Biochemist: How does a small protein cover exposed aromatic and aliphatic side chains while satisfying the charged groups among them? That is the problem posed by this site on the type VI secretion lipoprotein VasD from a Candidatus Manganitrophaceae bacterium.

The target sequence is: MLLLVVLMISACANKQIRLAVETSKQLNQGESGMALPLVVRVYQLRNKDRLEQADFQSLWKNDQDVLGDDLVDRREFTLHPNAKKLIEVDRIEGAEYVAIMGLFRRPDDQNKWREIHLLKGWGLTRRLMKIEAYDRKIEIVDY

The starting 65-residue minibinder is: MSIYERLYEMAREEYEEEYGEDGDFDPDDSYDKAFLVYYFYDKHPDILEEYGITVDELFSYFLSQ

Predicted starting complex, target first:
């Protein structure tokens, strides 16, 4: 009896952010046109403003200092061309946003190398965020 | 020294020559290591073809360093 109650409480304790990622055959093309593996960072943030104002190079080289107190959690994953990957991370207390940044070889100048999503209401439904990654773009296509 | 070790050392030296003033290479940063792979494929694709090394093989080796 007591063991069953403990197991039930433990099962209700953790919320997850679930990202279903699909990648293009032309993912992250180099100068020669070859599709390349892509490192992605998944950030959990208290606030989106510092991420939104940051440029690619500052996040590449110095994201922890740039994001400062906004940064709650930082994970890295590798994506391969023409593939599907499920990323699951624990939602950390205090996180209000999730962001995904593709560390593209040739990042665009219109911030398509990253996307940000508000987590309000997310933990109540165990929703799956669908993400597509392309040559120079990563985007949330369903949530 | 394996071919992979030689390619890694070459890529590290070329990184320092081109980007050393922008910041030190960080061997704990996965993207710094991924960048070496991307740089190598842009600069030396013929070497990789000669040895039959795929991008995934090079990527796996470099990121494990």

Structural biologist: All the structures, and every rise or fall in binding, are computed predictions that no measurement has confirmed. Each step is made on the running best and compared with it.

Biochemist: What happens with Y38L and Y41L, in the binder's second helix?

Structural biologist: Y38 hydrogen-bonds to the target's N28 and P37 backbone and rests against its L36 and R105, while Y41 lies on target M34. The variant is predicted to bind more weakly and has no reliable pose. Leucine cannot supply tyrosine's hydrogen bonds, but either substitution could be responsible.

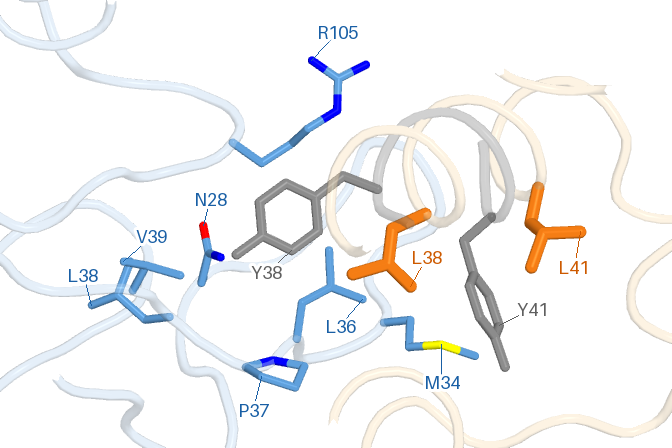
Y38L and Y41L overlaid on the earlier pose near target N28, M34 and R105, with old side chains gray, new ones orange and target residues blue. Each close-up shows one of several predicted models, with close polar atoms joined by dashes; the description keeps to bonds found in a majority of the models.

Biochemist: And Y41E alone, replacing the ring on target M34?

Structural biologist: Predicted affinity is lower, and the binder's placement is uncertain. In this design, glutamate may cover the methionine less well than tyrosine does.

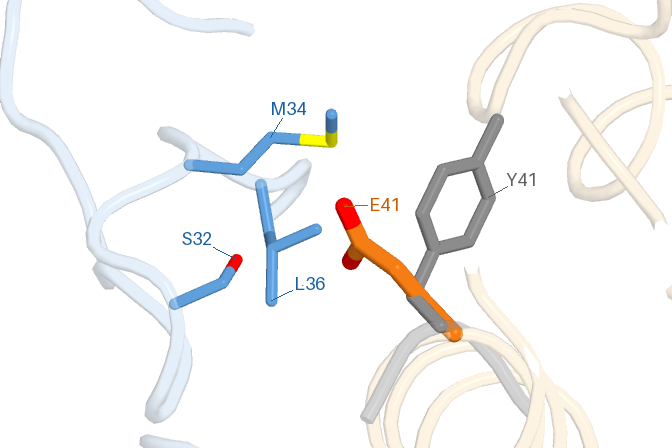
Y41E overlaid on the earlier pose near target S32, M34 and L36.

Biochemist: What about V55N, in the fourth helix?

Structural biologist: V55 only grazes the target loop from M34 to P37. The substitution is expected to reduce affinity. No dependable contacts emerge, but an amide may be poorly satisfied beside such nonpolar side chains.

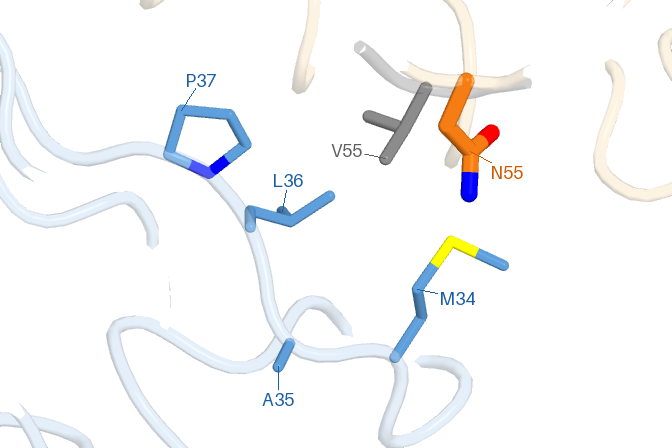
V55N overlaid on the earlier pose beside target M34 through P37.

Biochemist: What does Y31E do in the second helix?

Structural biologist: Y31 nestles against the target's F56, W60 and L103 and hydrogen-bonds to its F104 backbone. With glutamate, the design is predicted to bind more weakly. Its pose is unresolved, though burying a charge in that hydrophobic patch is probably costly.

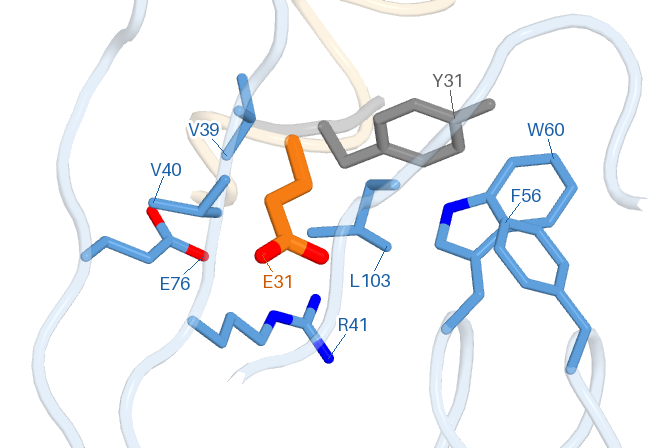
Y31E overlaid on the earlier pose near target F56, W60 and L103.

Biochemist: How about D22Y with D32G?

Structural biologist: D22, in a loop, brushes target Q57. D32, in the second helix, hydrogen-bonds to target W60 and forms a salt bridge with target K61. Predicted affinity is lower, with no clear binding geometry. Losing D32's bonds or loosening the helix with glycine could explain it, though D22Y may contribute.

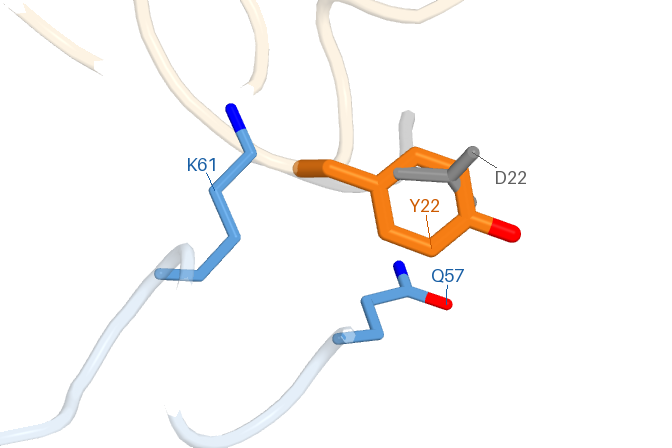
D22Y overlaid on the earlier pose near target Q57 and K61.

Biochemist: And D32K with D56M?

Structural biologist: D32 has those same partners, and D56, in the fourth helix, lightly contacts target P37 and H80. The pair is expected to reduce affinity, and the new contacts are uncertain. Lysine may repel target K61, but this step cannot separate the two substitutions.

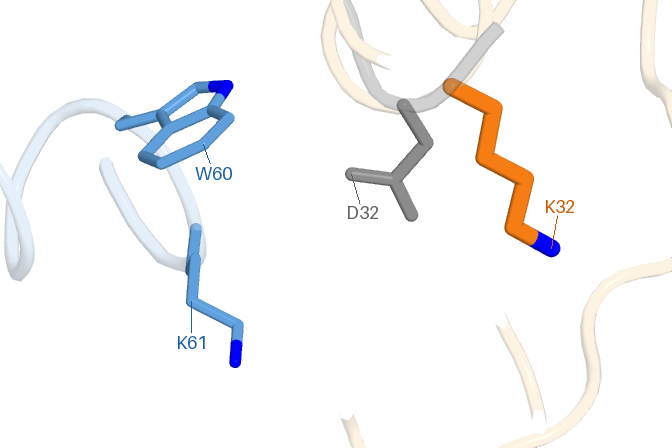
D32K beside target W60 and K61.

Biochemist: What if Y31A removes the ring that meets target F56, W60 and L103?

Structural biologist: That design is predicted to bind more tightly and becomes the running best. Of those contacts, A31 keeps only L103. Elsewhere, binder Y38 gains a hydrogen bond to the target's L103 backbone, and binder Y41 reaches target L36. A small nonpolar residue may let the helix settle better, without glutamate's charge.

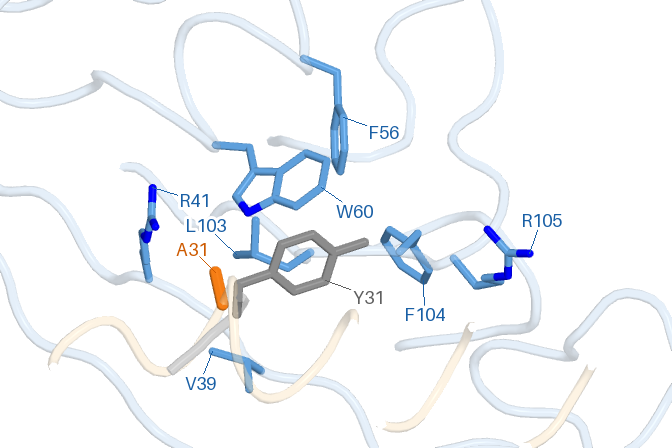
Y31A near target F56, W60, L103 and F104.

Biochemist: With A31 carried forward, what does D32A do?

Structural biologist: It removes the carboxylate that bonds to target W60 and K61. Predicted affinity is far lower, and no pose is well supported. Since alanine suits helices, the lost polar bonds are the likely cause.

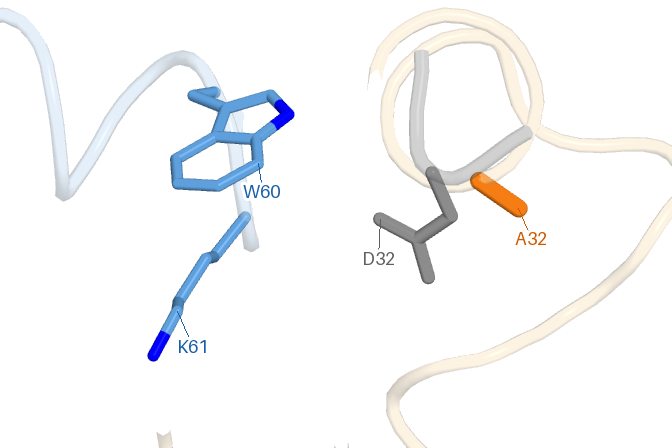
D32A beside target W60 and K61.

Biochemist: And A31P, where alanine touches target L103?

Structural biologist: It is expected to reduce affinity sharply, and the binder cannot be placed reliably. Proline lacks an amide hydrogen and constrains the backbone, so it may distort this part of the helix or crowd the target.

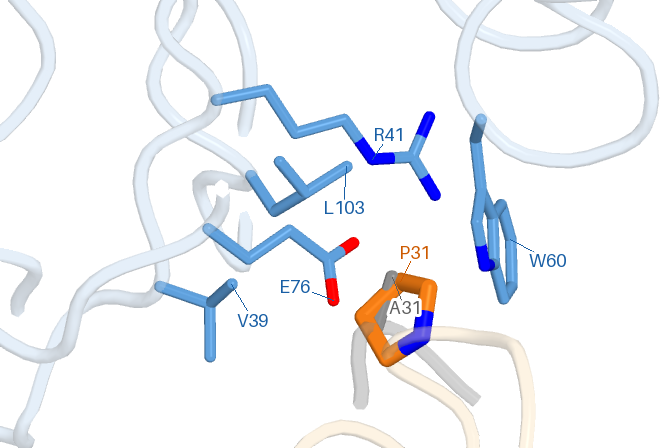
A31P overlaid on the earlier pose near target V39, W60 and L103.

Biochemist: What about F35K, a turn along that helix?

Structural biologist: In the running best, F35 sits against target F56, W60, L103 and R105. The lysine variant is predicted to bind more weakly, with its orientation in doubt. It probably sacrifices aromatic packing while bringing positive charge near the arginine.

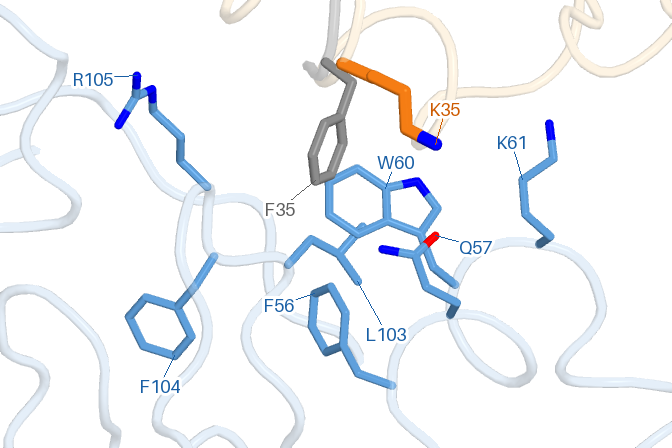
F35K among target F56, W60, L103 and R105.

Biochemist: How does F59Y fare in the fourth helix?

Structural biologist: F59 rests on target P37 and T78. Predicted affinity is lower with tyrosine. Y59 touches the same residues, so the contacts do not explain the difference.

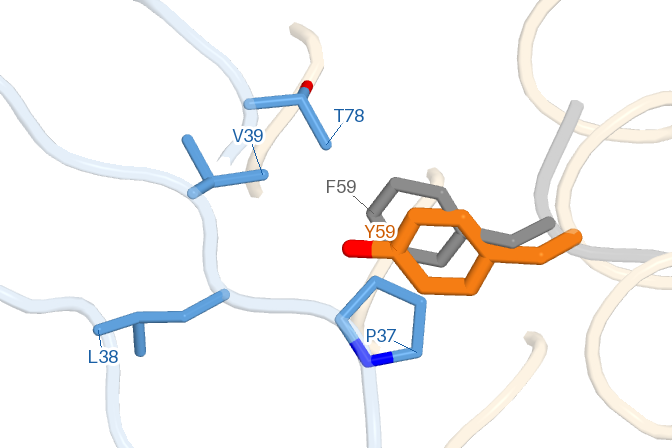
F59Y near target P37, V39 and T78.

Biochemist: What comes of Y41E together with D56N?

Structural biologist: Y41 now covers target M34 and L36, and D56 hydrogen-bonds to target H80. The pair is expected to enhance affinity, and both enter the running best. E41 retains the M34 contact, N56 keeps the hydrogen bond and also leans on H80, and binder D24 gains a salt bridge to target K61. Given Y41E's earlier result, it is tempting to credit D56N, but the background now includes A31 and no step isolates D56N.

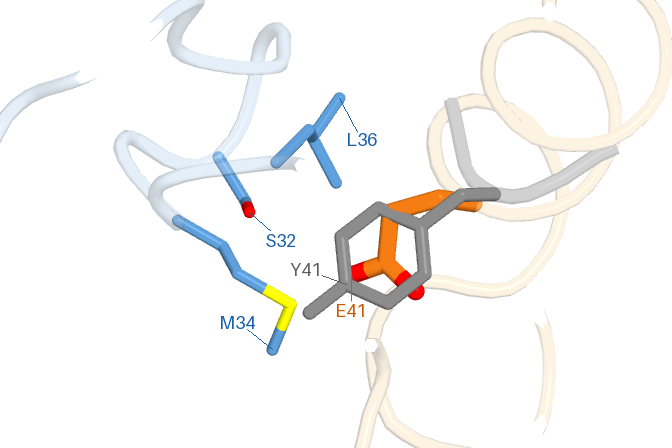
Y41E near target S32, M34 and L36.

Biochemist: And A31Q with N56S?

Structural biologist: A31 touches target L103, and N56 has those contacts with target H80. This variant is predicted to bind much more weakly and lacks a trustworthy pose. Glutamine may be too large and serine too short, but their effects are entangled.

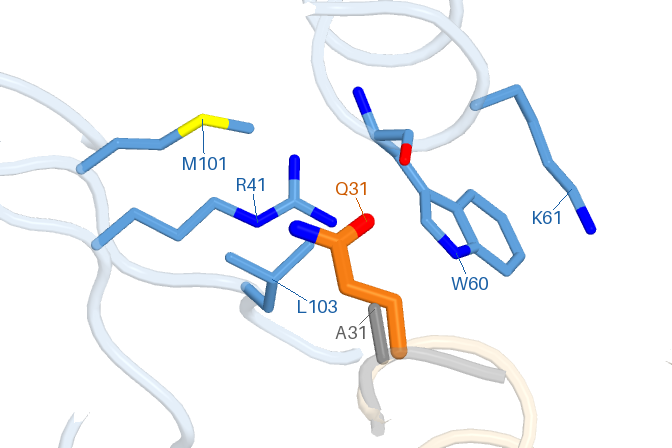
A31Q overlaid on the earlier pose near target R41, W60 and L103.

Biochemist: What does F59L do?

Structural biologist: F59 now spans target P37, V39 and T78. With leucine, predicted affinity is far lower, and the interface is poorly defined. Since tyrosine also falls short, this surface seems to prefer a broad ring without a hydroxyl.

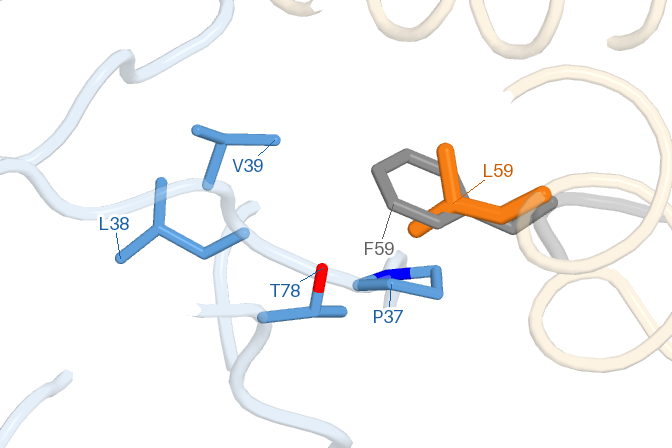
F59L overlaid on the earlier pose near target P37, V39 and T78.

Biochemist: What about D42H, in the second helix?

Structural biologist: D42 forms a salt bridge with target R105 and hydrogen-bonds to the backbone of target E31, close to that residue's like charge. Histidine is expected to reduce affinity greatly. Its contacts cannot be assigned, but losing those bonds may outweigh any relief from repulsion.

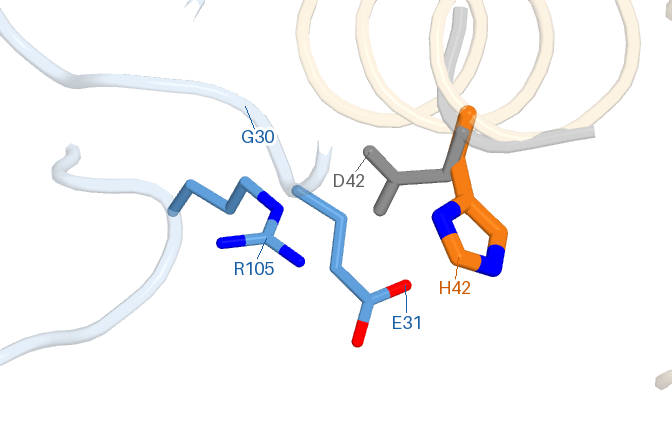
D42H overlaid on the earlier pose near target G30, E31 and R105.

Biochemist: And F35V, at the ring against target F56, W60, L103 and R105?

Structural biologist: The design is predicted to bind far more weakly, without a settled arrangement. Valine is probably too short to span the patch and is less suited to a helix. Taken with lysine, it suggests that the ring itself matters.

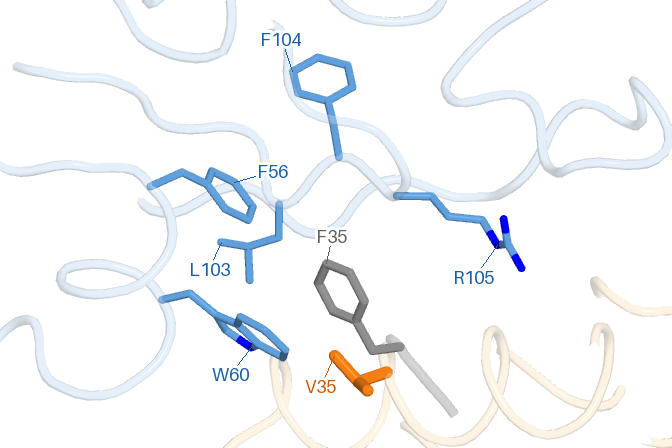
F35V among target F56, W60, L103 and R105.

Biochemist: What happens with S60D, in the fourth helix?

Structural biologist: S60 has no consistent contact with the target. Predicted affinity is far higher with aspartate, making this the running best. D60 hydrogen-bonds to target H80, while binder N56 loses its hydrogen bond there. The binder also gives up D24's salt bridge to target K61 and Y38's bond to the target's L103 backbone. The carboxylate may be a better partner for histidine, although the contacts alone hardly account for so large a gain.

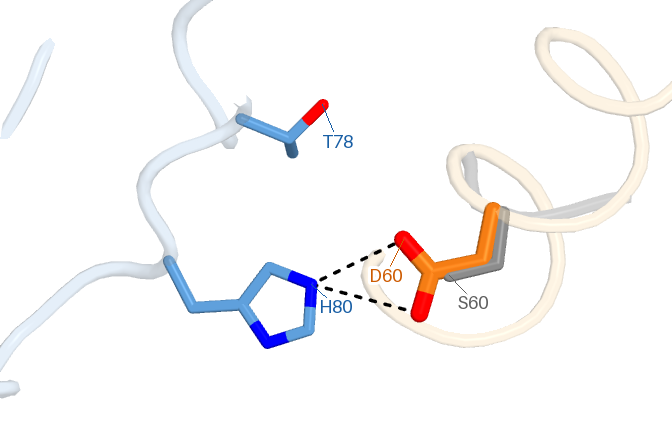
S60D near target T78 and H80.

Biochemist: With D60 in place, how does S30L fare?

Structural biologist: S30, early in the second helix, hydrogen-bonds to target E76. Leucine is expected to reduce affinity substantially, and no convincing complex emerges. It presumably leaves that carboxylate facing a hydrocarbon instead of a hydroxyl.

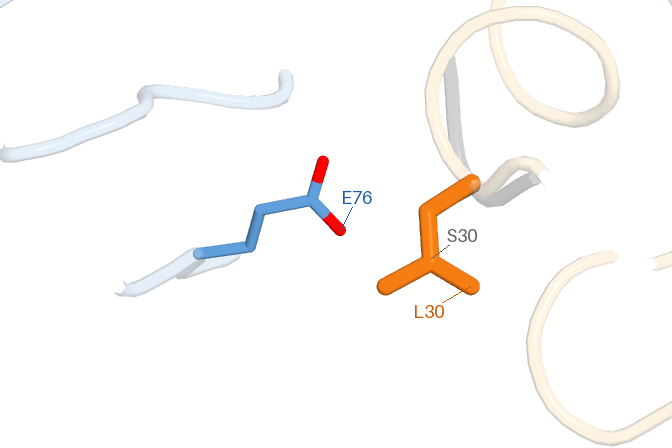
S30L overlaid on the earlier pose beside target E76.

Biochemist: And A34L with Y38R, in the same helix?

Structural biologist: A34 just reaches target V39, while Y38 still engages target N28, L36, P37 and R105. The variant is predicted to bind much more weakly, and its position is unclear. Leucine may crowd the interface, and arginine may repel target R105, but neither is tested alone.

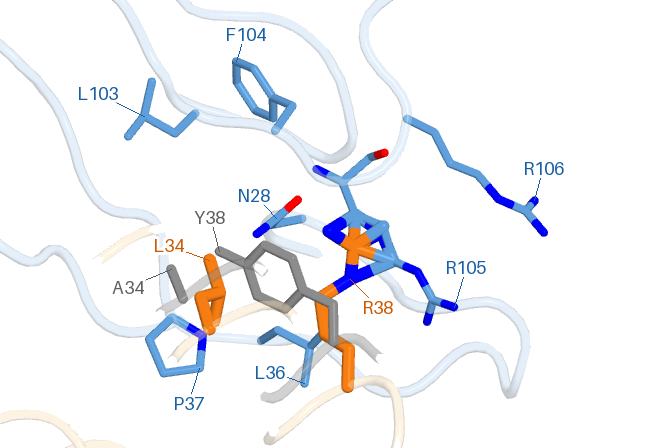
Y38R and A34L near target N28, L36, P37 and R105.

Biochemist: Which design is best overall?

Structural biologist: The one carrying Y31A, Y41E, D56N and S60D. It is predicted to bind far more tightly than the start, with a confidently modelled interface.

Its sequence is: MSIYERLYEMAREEYEEEYGEDGDFDPDDSADKAFLVYYFEDKHPDILEEYGITVNELFDYFLSQ

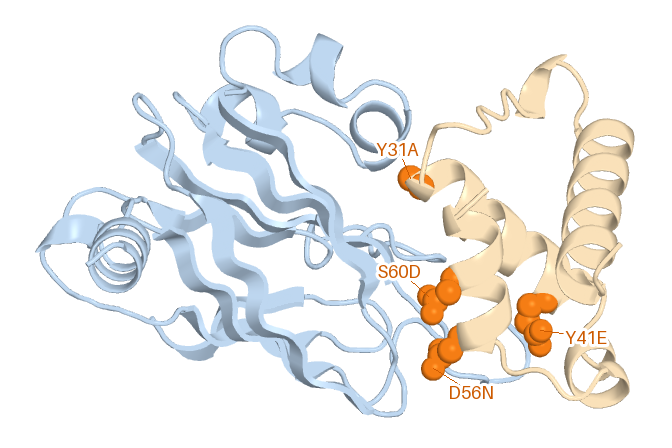
The whole final complex, with the target pale blue, the binder pale orange and side chains that differ from the start as orange spheres.

Biochemist: So what does this target want from a binder?

Structural biologist: The predictions favor two helices presenting aromatic rings. Binder F35 covers the target's F56, W60 and L103, and binder F59 covers its P37, V39 and T78. Binder Y38 combines packing with hydrogen bonds, though it is only replaced in paired steps. At binder position 31, small, nonpolar alanine does best.

Around those rings, the predictions favor short polar side chains: binder S30 for target E76, D32 for target W60 and K61, and D60 for target H80. Aspartate is also preferred to histidine at binder position 42, although its salt bridge is absent from the final model. Binder E41 and N56 are supported only as a pair.

They argue against shrinking the binder's phenylalanines, adding a hydroxyl at 59, putting charge at 31 or 35, placing proline at 31 or an amide at 55, and trading the hydrogen-bonding groups at 30 and 32 for nonpolar ones.